# Fitting a minibinder to an archaeal thioredoxin family protein

The surface in question, on a thioredoxin family protein from Archaea, comprises a short helix, the loops on either side, and one residue of a nearby strand. It mixes hydrophobic side chains with acidic ones.

Target sequence: MKDIKIKVVGPQNPCKRCKATKSVVEEAVHQHFTSAQQEHITITHVDVSAPETIEAYGLLDTPAVVINDTIVSEGEIPKTDYIKRKLLEFHE

Starting minibinder, 79 residues: QSEEEFYRVFVEAYQYLVENGMDREEARRIVYEFIQKLLSMSEESRERKIREVVEKFRELRRSGDYRELLRFISEFLAQ

Here is the predicted structure of the unmutated complex.
């Protein structure tokens, strides 16, 4: 299984919406993948204002979710089912 | 720290434009153009100008004067 890198993008000090978004992403991962597959999945918080974030993804509305450098949502807390469907697009 | 503060101001400007009804692609383009124009200046002129711009953006954000923010951006890009 190829690695899946999930970034929840928001302020350096995550707000409630960013924490909720991370929980949604965690739930989607836990519902769809086995424990062994999850060893290939990382979920991190990144600062929307960091120079490296802007260089990689540009200006984003928060919370945003990025999966393997693809922006899948911005400016809203996504639904768990939506994230599960997007994750299927990044498996081998 | 001040580099991170610089980028935060432009992220907030993008978000403010979108909150006020600007299309996301257009808002991104305008803010990127503003940043690129700043970065094209000589290093010393750029530092002073960035400080002035950051202060102006914060002032206009606090006042909530969306039209004045647009005028400021347009005038800067037209130079």
């Amino acid at each position: 299984m190829k690695d899946i890198k999930i970034k929840v993008v928001g302020p350096q000090n995550p707000c409630k919406r960013c924490k909720a978004t991370k929980s949604v992403v965690e739930e989607a991962v836990h519902q769809h993948f086995t424990s062994a597959q999850q060893e290939h999945i990382t979920i991190t918080h990144v600062d929307v204002s960091a120079p490296e974030t802007i260089e990689a993804y540009g200006l984003l509305d928060t919370p945003a979710v990025v999966i393997n450098d693809t922006i899948v949502s911005e400016g809203e807390i996504p639904k768990t089912d939506y994230i599960k469907r997007k994750l299927l697009e990044f498996h081998e | 720290q001040s580099e991170e503060e610089f980028y935060r101001v432009f992220v907030e400007a993008y978000q403010y434009l979108v909150e006020n009804g600007m299309d996301r692609e257009e808002a991104r383009r305008i803010v990127y153009e503003f940043i690129q124009k700043l970065l094209s200046m000589s290093e010393e002129s750029r530092e002073r100008k960035i400080r002035e711009v950051v202060e102006k953006f914060r002032e206009l954000r606090r006042s909530g004067d969306y039209r004045e923010l647009l005028r400021f951006i347009s005038e800067f890009l037209a130079q």

The target's helix contributes P51, I54 and E55, its loops V48, S49 and G58 through T62, and its strand E74. Every structure and every effect on binding here comes from computation rather than measurement. Each round mutates the working design, the best binder so far, and is judged against it.

## Around the target's short helix and loops

Is V11Y deleterious to binding? No, it is predicted to be advantageous, and it enters the working design. The starting binder has no reliably modelled position on the target. With tyrosine at this site in helix 1, it finds one: the ring rests against target V48, S49 and L59, and Y11 hydrogen bonds to the backbone of target L60. Valine probably lacks the reach, and it has no hydroxyl to offer.

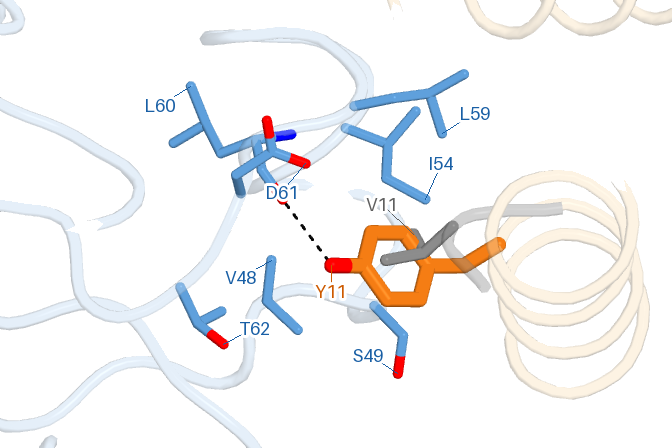
V11Y, with the old side chain gray, the new one orange, and target residues including V48, S49, L59 and L60 blue. Here and below, any dashes link polar atoms that lie close in one sampled model; the discussion ignores those that don't recur across predictions.

Should we worry that Y7D, R24K and R28A might wreck binding? Yes, binding is predicted to worsen sharply. Binder Y7 lies across target P51, I54 and E55, while R24 and R28 in helix 2 form salt bridges to target D61, with R28 also reaching target E74. The variant has no dependable placement, and no single mutation can be blamed.

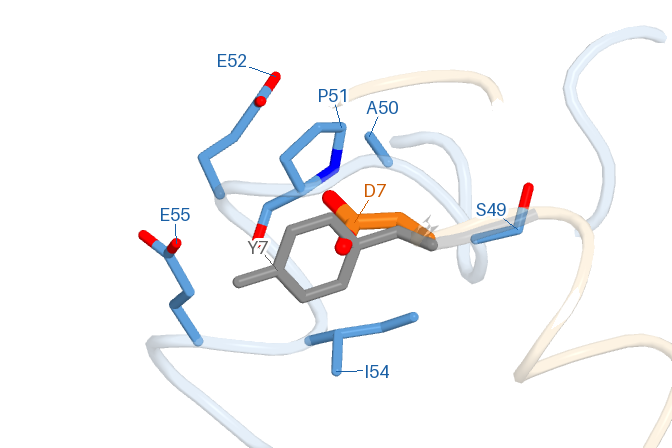
Y7D laid onto the earlier design's pose, near target P51, I54 and E55.

How would Y14N change the binder's engagement with the target? It greatly weakens predicted engagement. Y14, in helix 1, leans on target L59 and hydrogen bonds to target D61. With asparagine, no convincing complex emerges, perhaps because the shorter side chain cannot do both jobs.

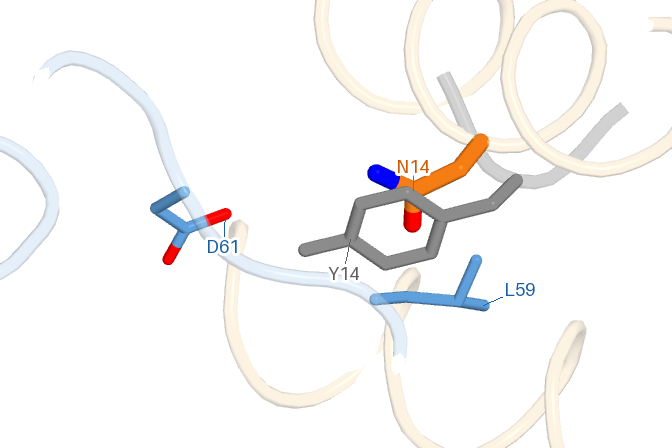
Y14N beside target L59 and D61.

Are E4P, Y14T and R24Q a good idea or a bad one? A bad one; computed binding drops steeply. Binder E4 touches target P51, while Y14 and R24 both hold target D61. The variant's position becomes uncertain. Proline may disturb helix 1, threonine lacks the ring and glutamine the charge, but their effects cannot be separated here.

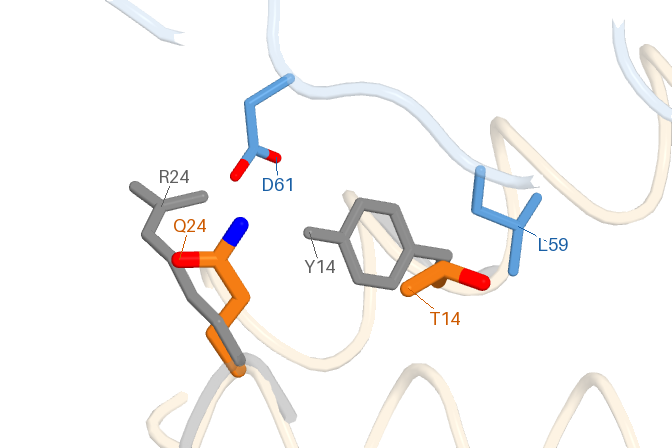
Y14T and R24Q overlaid on the earlier pose, with target L59 and D61.

Where does the R8A variant land relative to the working design? Far below it in predicted binding. R8, in helix 1, only grazes target Q12 and S49, yet alanine leaves the binder without a clear placement. The contacts do not explain so large a loss.

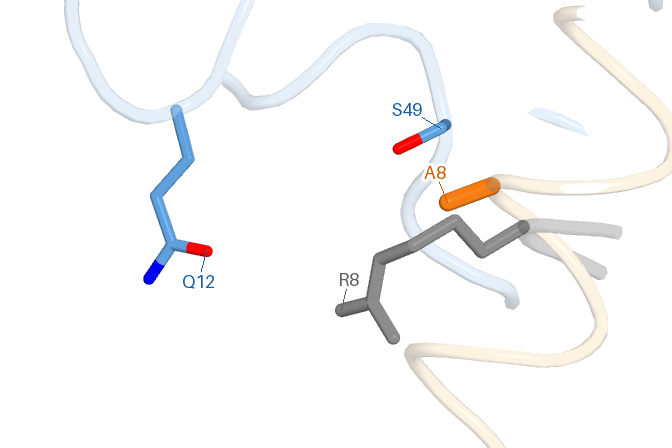
R8A near target Q12 and S49.

Is the variant with Y7R, R8Y and R24P an improvement or a regression? A large predicted regression, with no trustworthy bound arrangement. It replaces both the ring lying on the target's helix and an arginine paired with target D61. Proline could also distort binder helix 2, so several causes are plausible.

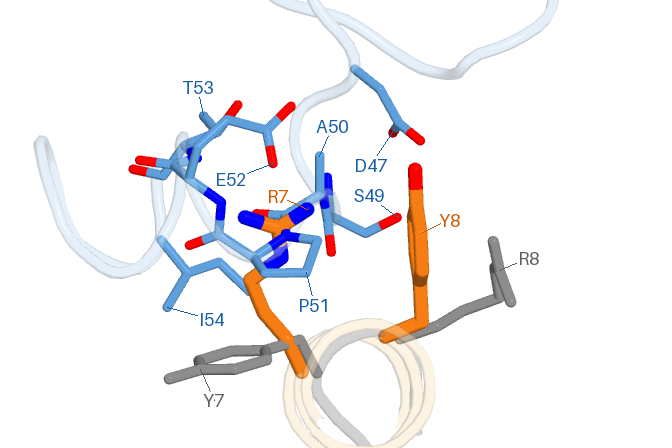
Y7R and R8Y superimposed on the earlier pose, near target S49, P51 and I54.

Is Y7L alone deleterious? Yes, severely so in the prediction, and the binder no longer docks convincingly. Leucine is hydrophobic, but it cannot reproduce tyrosine's hydrogen bond to target E55 or its flat face against target P51 and I54. Hydrophobicity alone seems insufficient here.

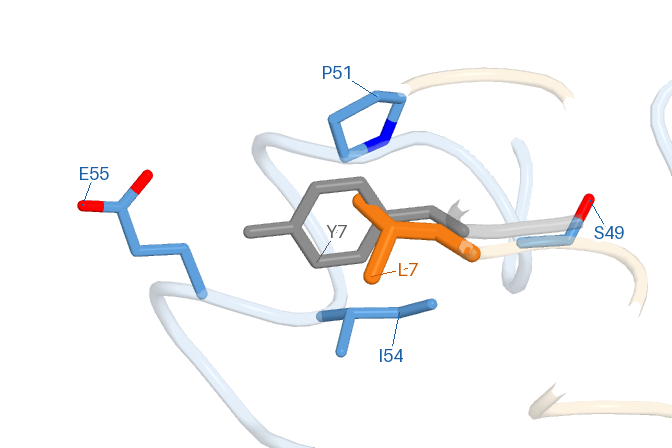
Y7L with target S49, P51, I54 and E55.

Is there reason to fear that Y11H might spoil binding? Yes, binding is predicted to worsen, and the placement becomes doubtful. Histidine keeps an aromatic ring but, like the original valine, is shorter than tyrosine. It may be unable to reach the backbone of target L60 while covering target V48 and L59.

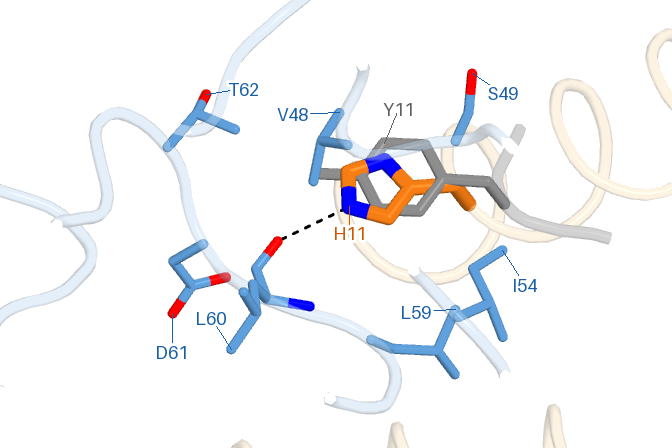
Y11H among target V48, S49, L59 and L60.

How would E3F, E4V and R28T change engagement? They weaken modelled engagement greatly, leaving no well-defined complex. Binder E3 and E4 sit against target P51, while R28 bridges target D61 and E74 and hydrogen bonds to the backbone of target L59. Short, neutral threonine is unlikely to replace that network, though the other mutations may contribute.

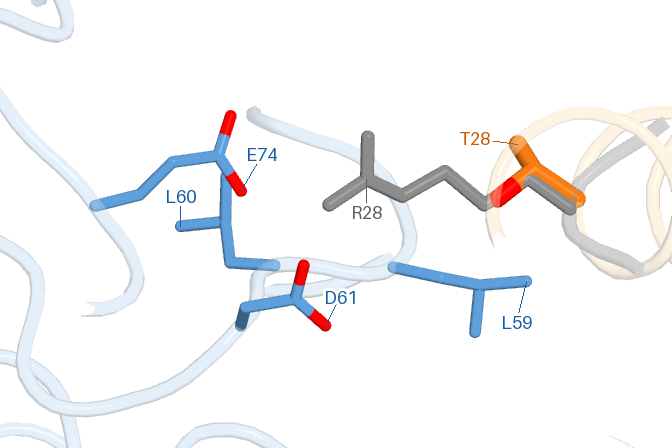
R28T placed on the earlier pose, with target L59, L60, D61 and E74.

## Around target L59 and D61

Is Y32M a good idea or a bad one for binding? A good one; predicted affinity rises greatly, and M32 joins the working design. The tyrosine in helix 2 only brushes target L59, whereas methionine settles against both target I54 and L59. Its flexible, nonpolar chain probably follows this hydrophobic surface better than a rigid ring does.

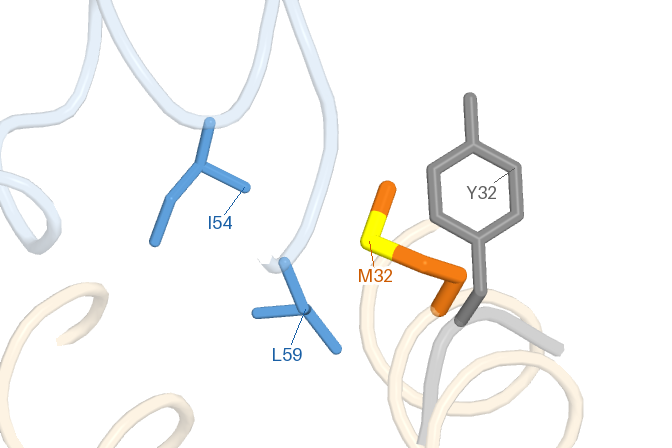
Y32M beside target I54 and L59.

Where does R24E land relative to the new working design? Far below it, by computation. The salt bridge to target D61 gives way to two negative charges close together, and repulsion in place of attraction is the likely cost.

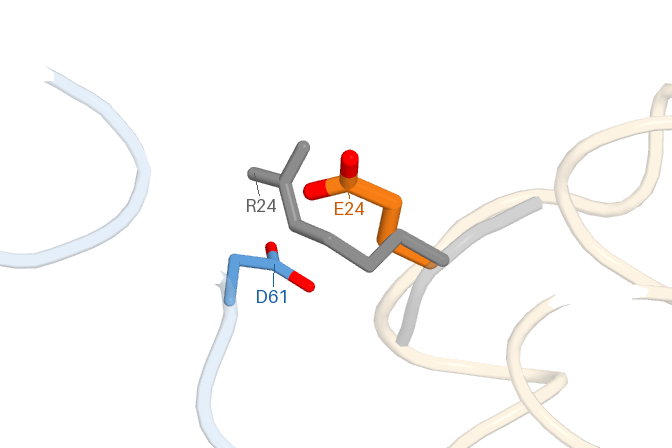
R24E with target D61.

Do E3R, E4F and R28M amount to an improvement or a regression? A large regression in predicted binding, with no settled placement. Both binder glutamates touching target P51 change, and methionine, although long, has no charge for target D61 and E74. Suspicion again falls on position 28, but this round does not isolate it.

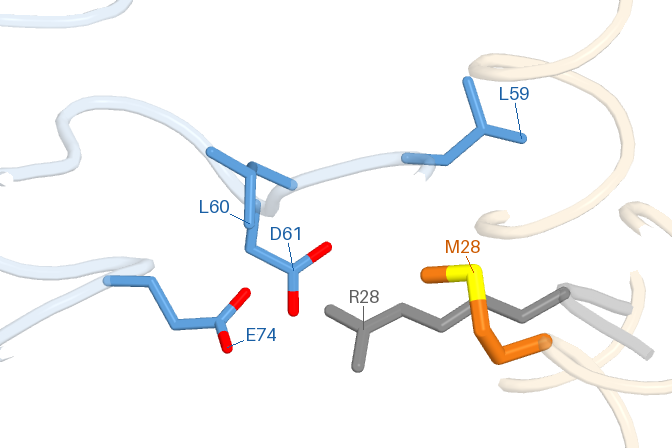
R28M near target L59, L60, D61 and E74.

Is D23S deleterious to binding? No, it is predicted to be about neutral, and the working design keeps D23. Neither side chain at this binder loop position makes lasting contact with the target, which fits the outcome.

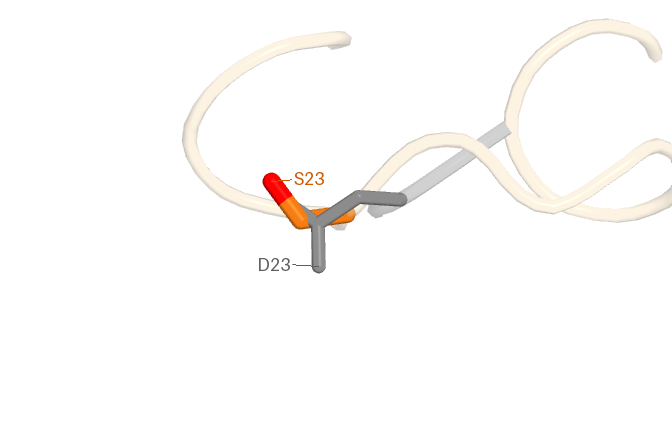
D23S, with no target residue close enough to be drawn.

Should we worry about R24K on its own? No, it seems to leave predicted binding alone, and R24 stays. Lysine preserves the salt bridge to target D61. Set beside R24E, this suggests that positive charge matters more here than arginine's particular shape.

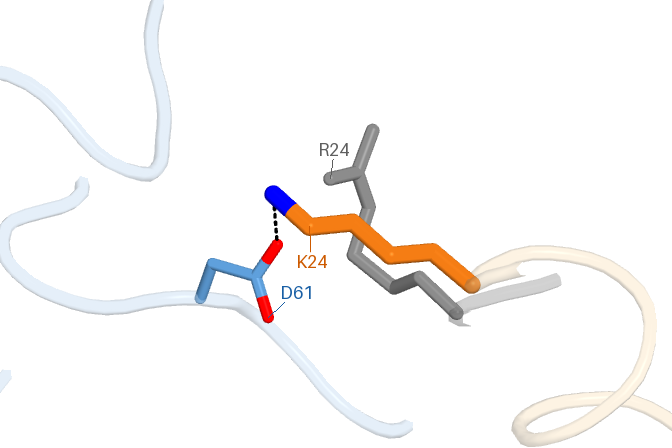
R24K with target D61.

How would Y14N change engagement now that M32 is present? It again weakens predicted engagement greatly. This time the binder stays docked and asparagine still touches target L59, but the hydrogen bond to target D61 is gone. That bond, perhaps together with the ring's broader surface, appears to matter.

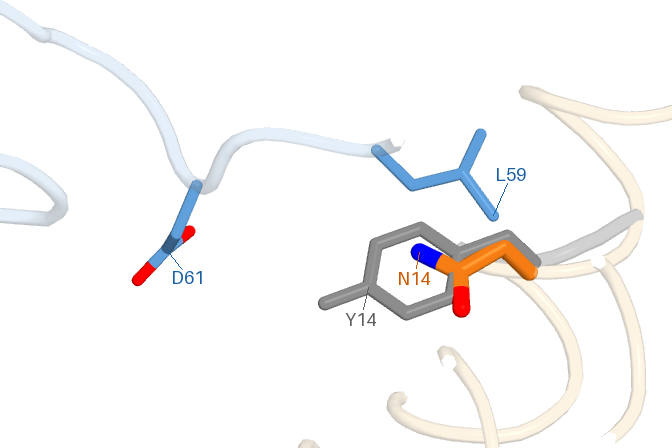
Y14N in the M32 design, beside target L59 and D61.

Is R28V a good or a bad idea? A bad one; expected binding falls sharply and the docking becomes unreliable. This isolates position 28. Valine presumably lacks the length and charge to link the target's L59 backbone, D61 and E74, and the alanine, threonine and methionine tried earlier are likewise uncharged.

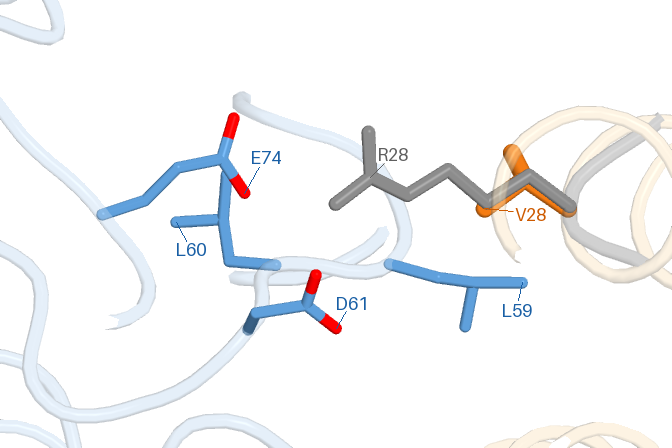
R28V laid onto the earlier pose, near target L59, L60, D61 and E74.

Where does the variant with R28K, Q36R and R61M land? Above the working design in predicted binding, so all three mutations carry forward. Lysine retains the salt bridges to target D61 and E74 and the backbone hydrogen bond, and adds packing against target L59. Binder positions 36 (helix 2) and 61 (helix 3) have no consistent target contact before or after. The added packing may help, but the gain belongs to the group.

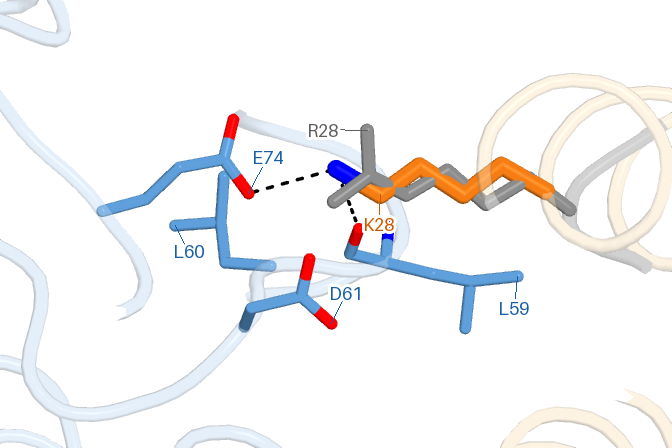
R28K with target L59, L60, D61 and E74.

## The start of helix 1 and target P51

Are E3V, F10M and E44R an improvement or a regression? A predicted improvement, and all three enter the working design. Valine keeps the contact with target P51 while removing a negative charge near target E55. Relief of repulsion is a reasonable explanation, although binder positions 10 (helix 1) and 44 (helix 3), without persistent target contacts in either form, could act indirectly.

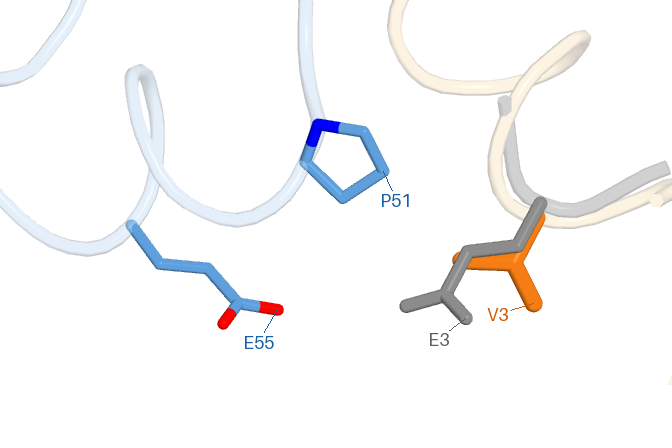
E3V beside target P51 and E55.

Is E4M deleterious to binding? No, it is roughly neutral in the prediction, and E4 remains. Glutamate and methionine both rest on target P51, suggesting that this contact depends little on charge.

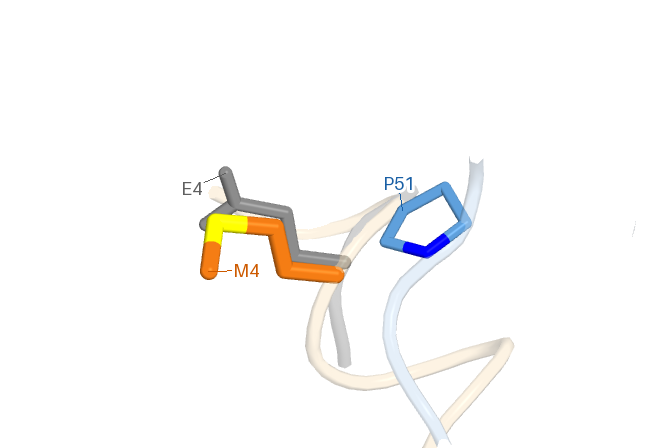
E4M next to target P51.

## The interface as a whole

The best design carries E3V, F10M, V11Y, R28K, Y32M, Q36R, E44R and R61M. It is predicted to bind far better than the starting binder, through a confidently modelled interface.

Final sequence: QSVEEFYRVMYEAYQYLVENGMDREEAKRIVMEFIRKLLSMSERSRERKIREVVEKFRELMRSGDYRELLRFISEFLAQ

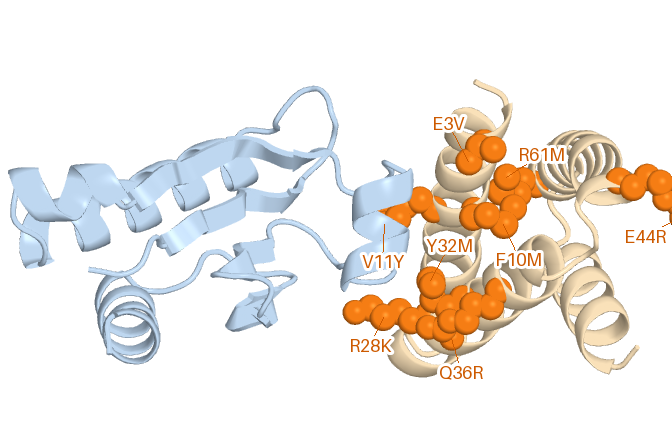
The final complex, with the target pale blue, the binder pale orange and side chains that differ from the start as orange spheres.

The predictions favor tyrosines at binder positions 7, 11 and 14, each combining packing with a hydrogen bond, to target E55, the L60 backbone and D61 respectively. Target L59 is the hydrophobic center, surrounded by binder Y11, Y14, K28, V31 and M32, with flexible methionine much preferred to tyrosine at 32. The target's acids call for positive partners: arginine or lysine at binder 24 for D61, and at 28 for both D61 and E74.

Near target P51, valine at binder position 3 is part of a favorable combination, and position 4 accepts glutamate or methionine. The predictions argue against shortening the three tyrosines, putting a short, neutral side chain at 28, trimming R8 to alanine despite its slight contact, or facing target D61 with another negative charge.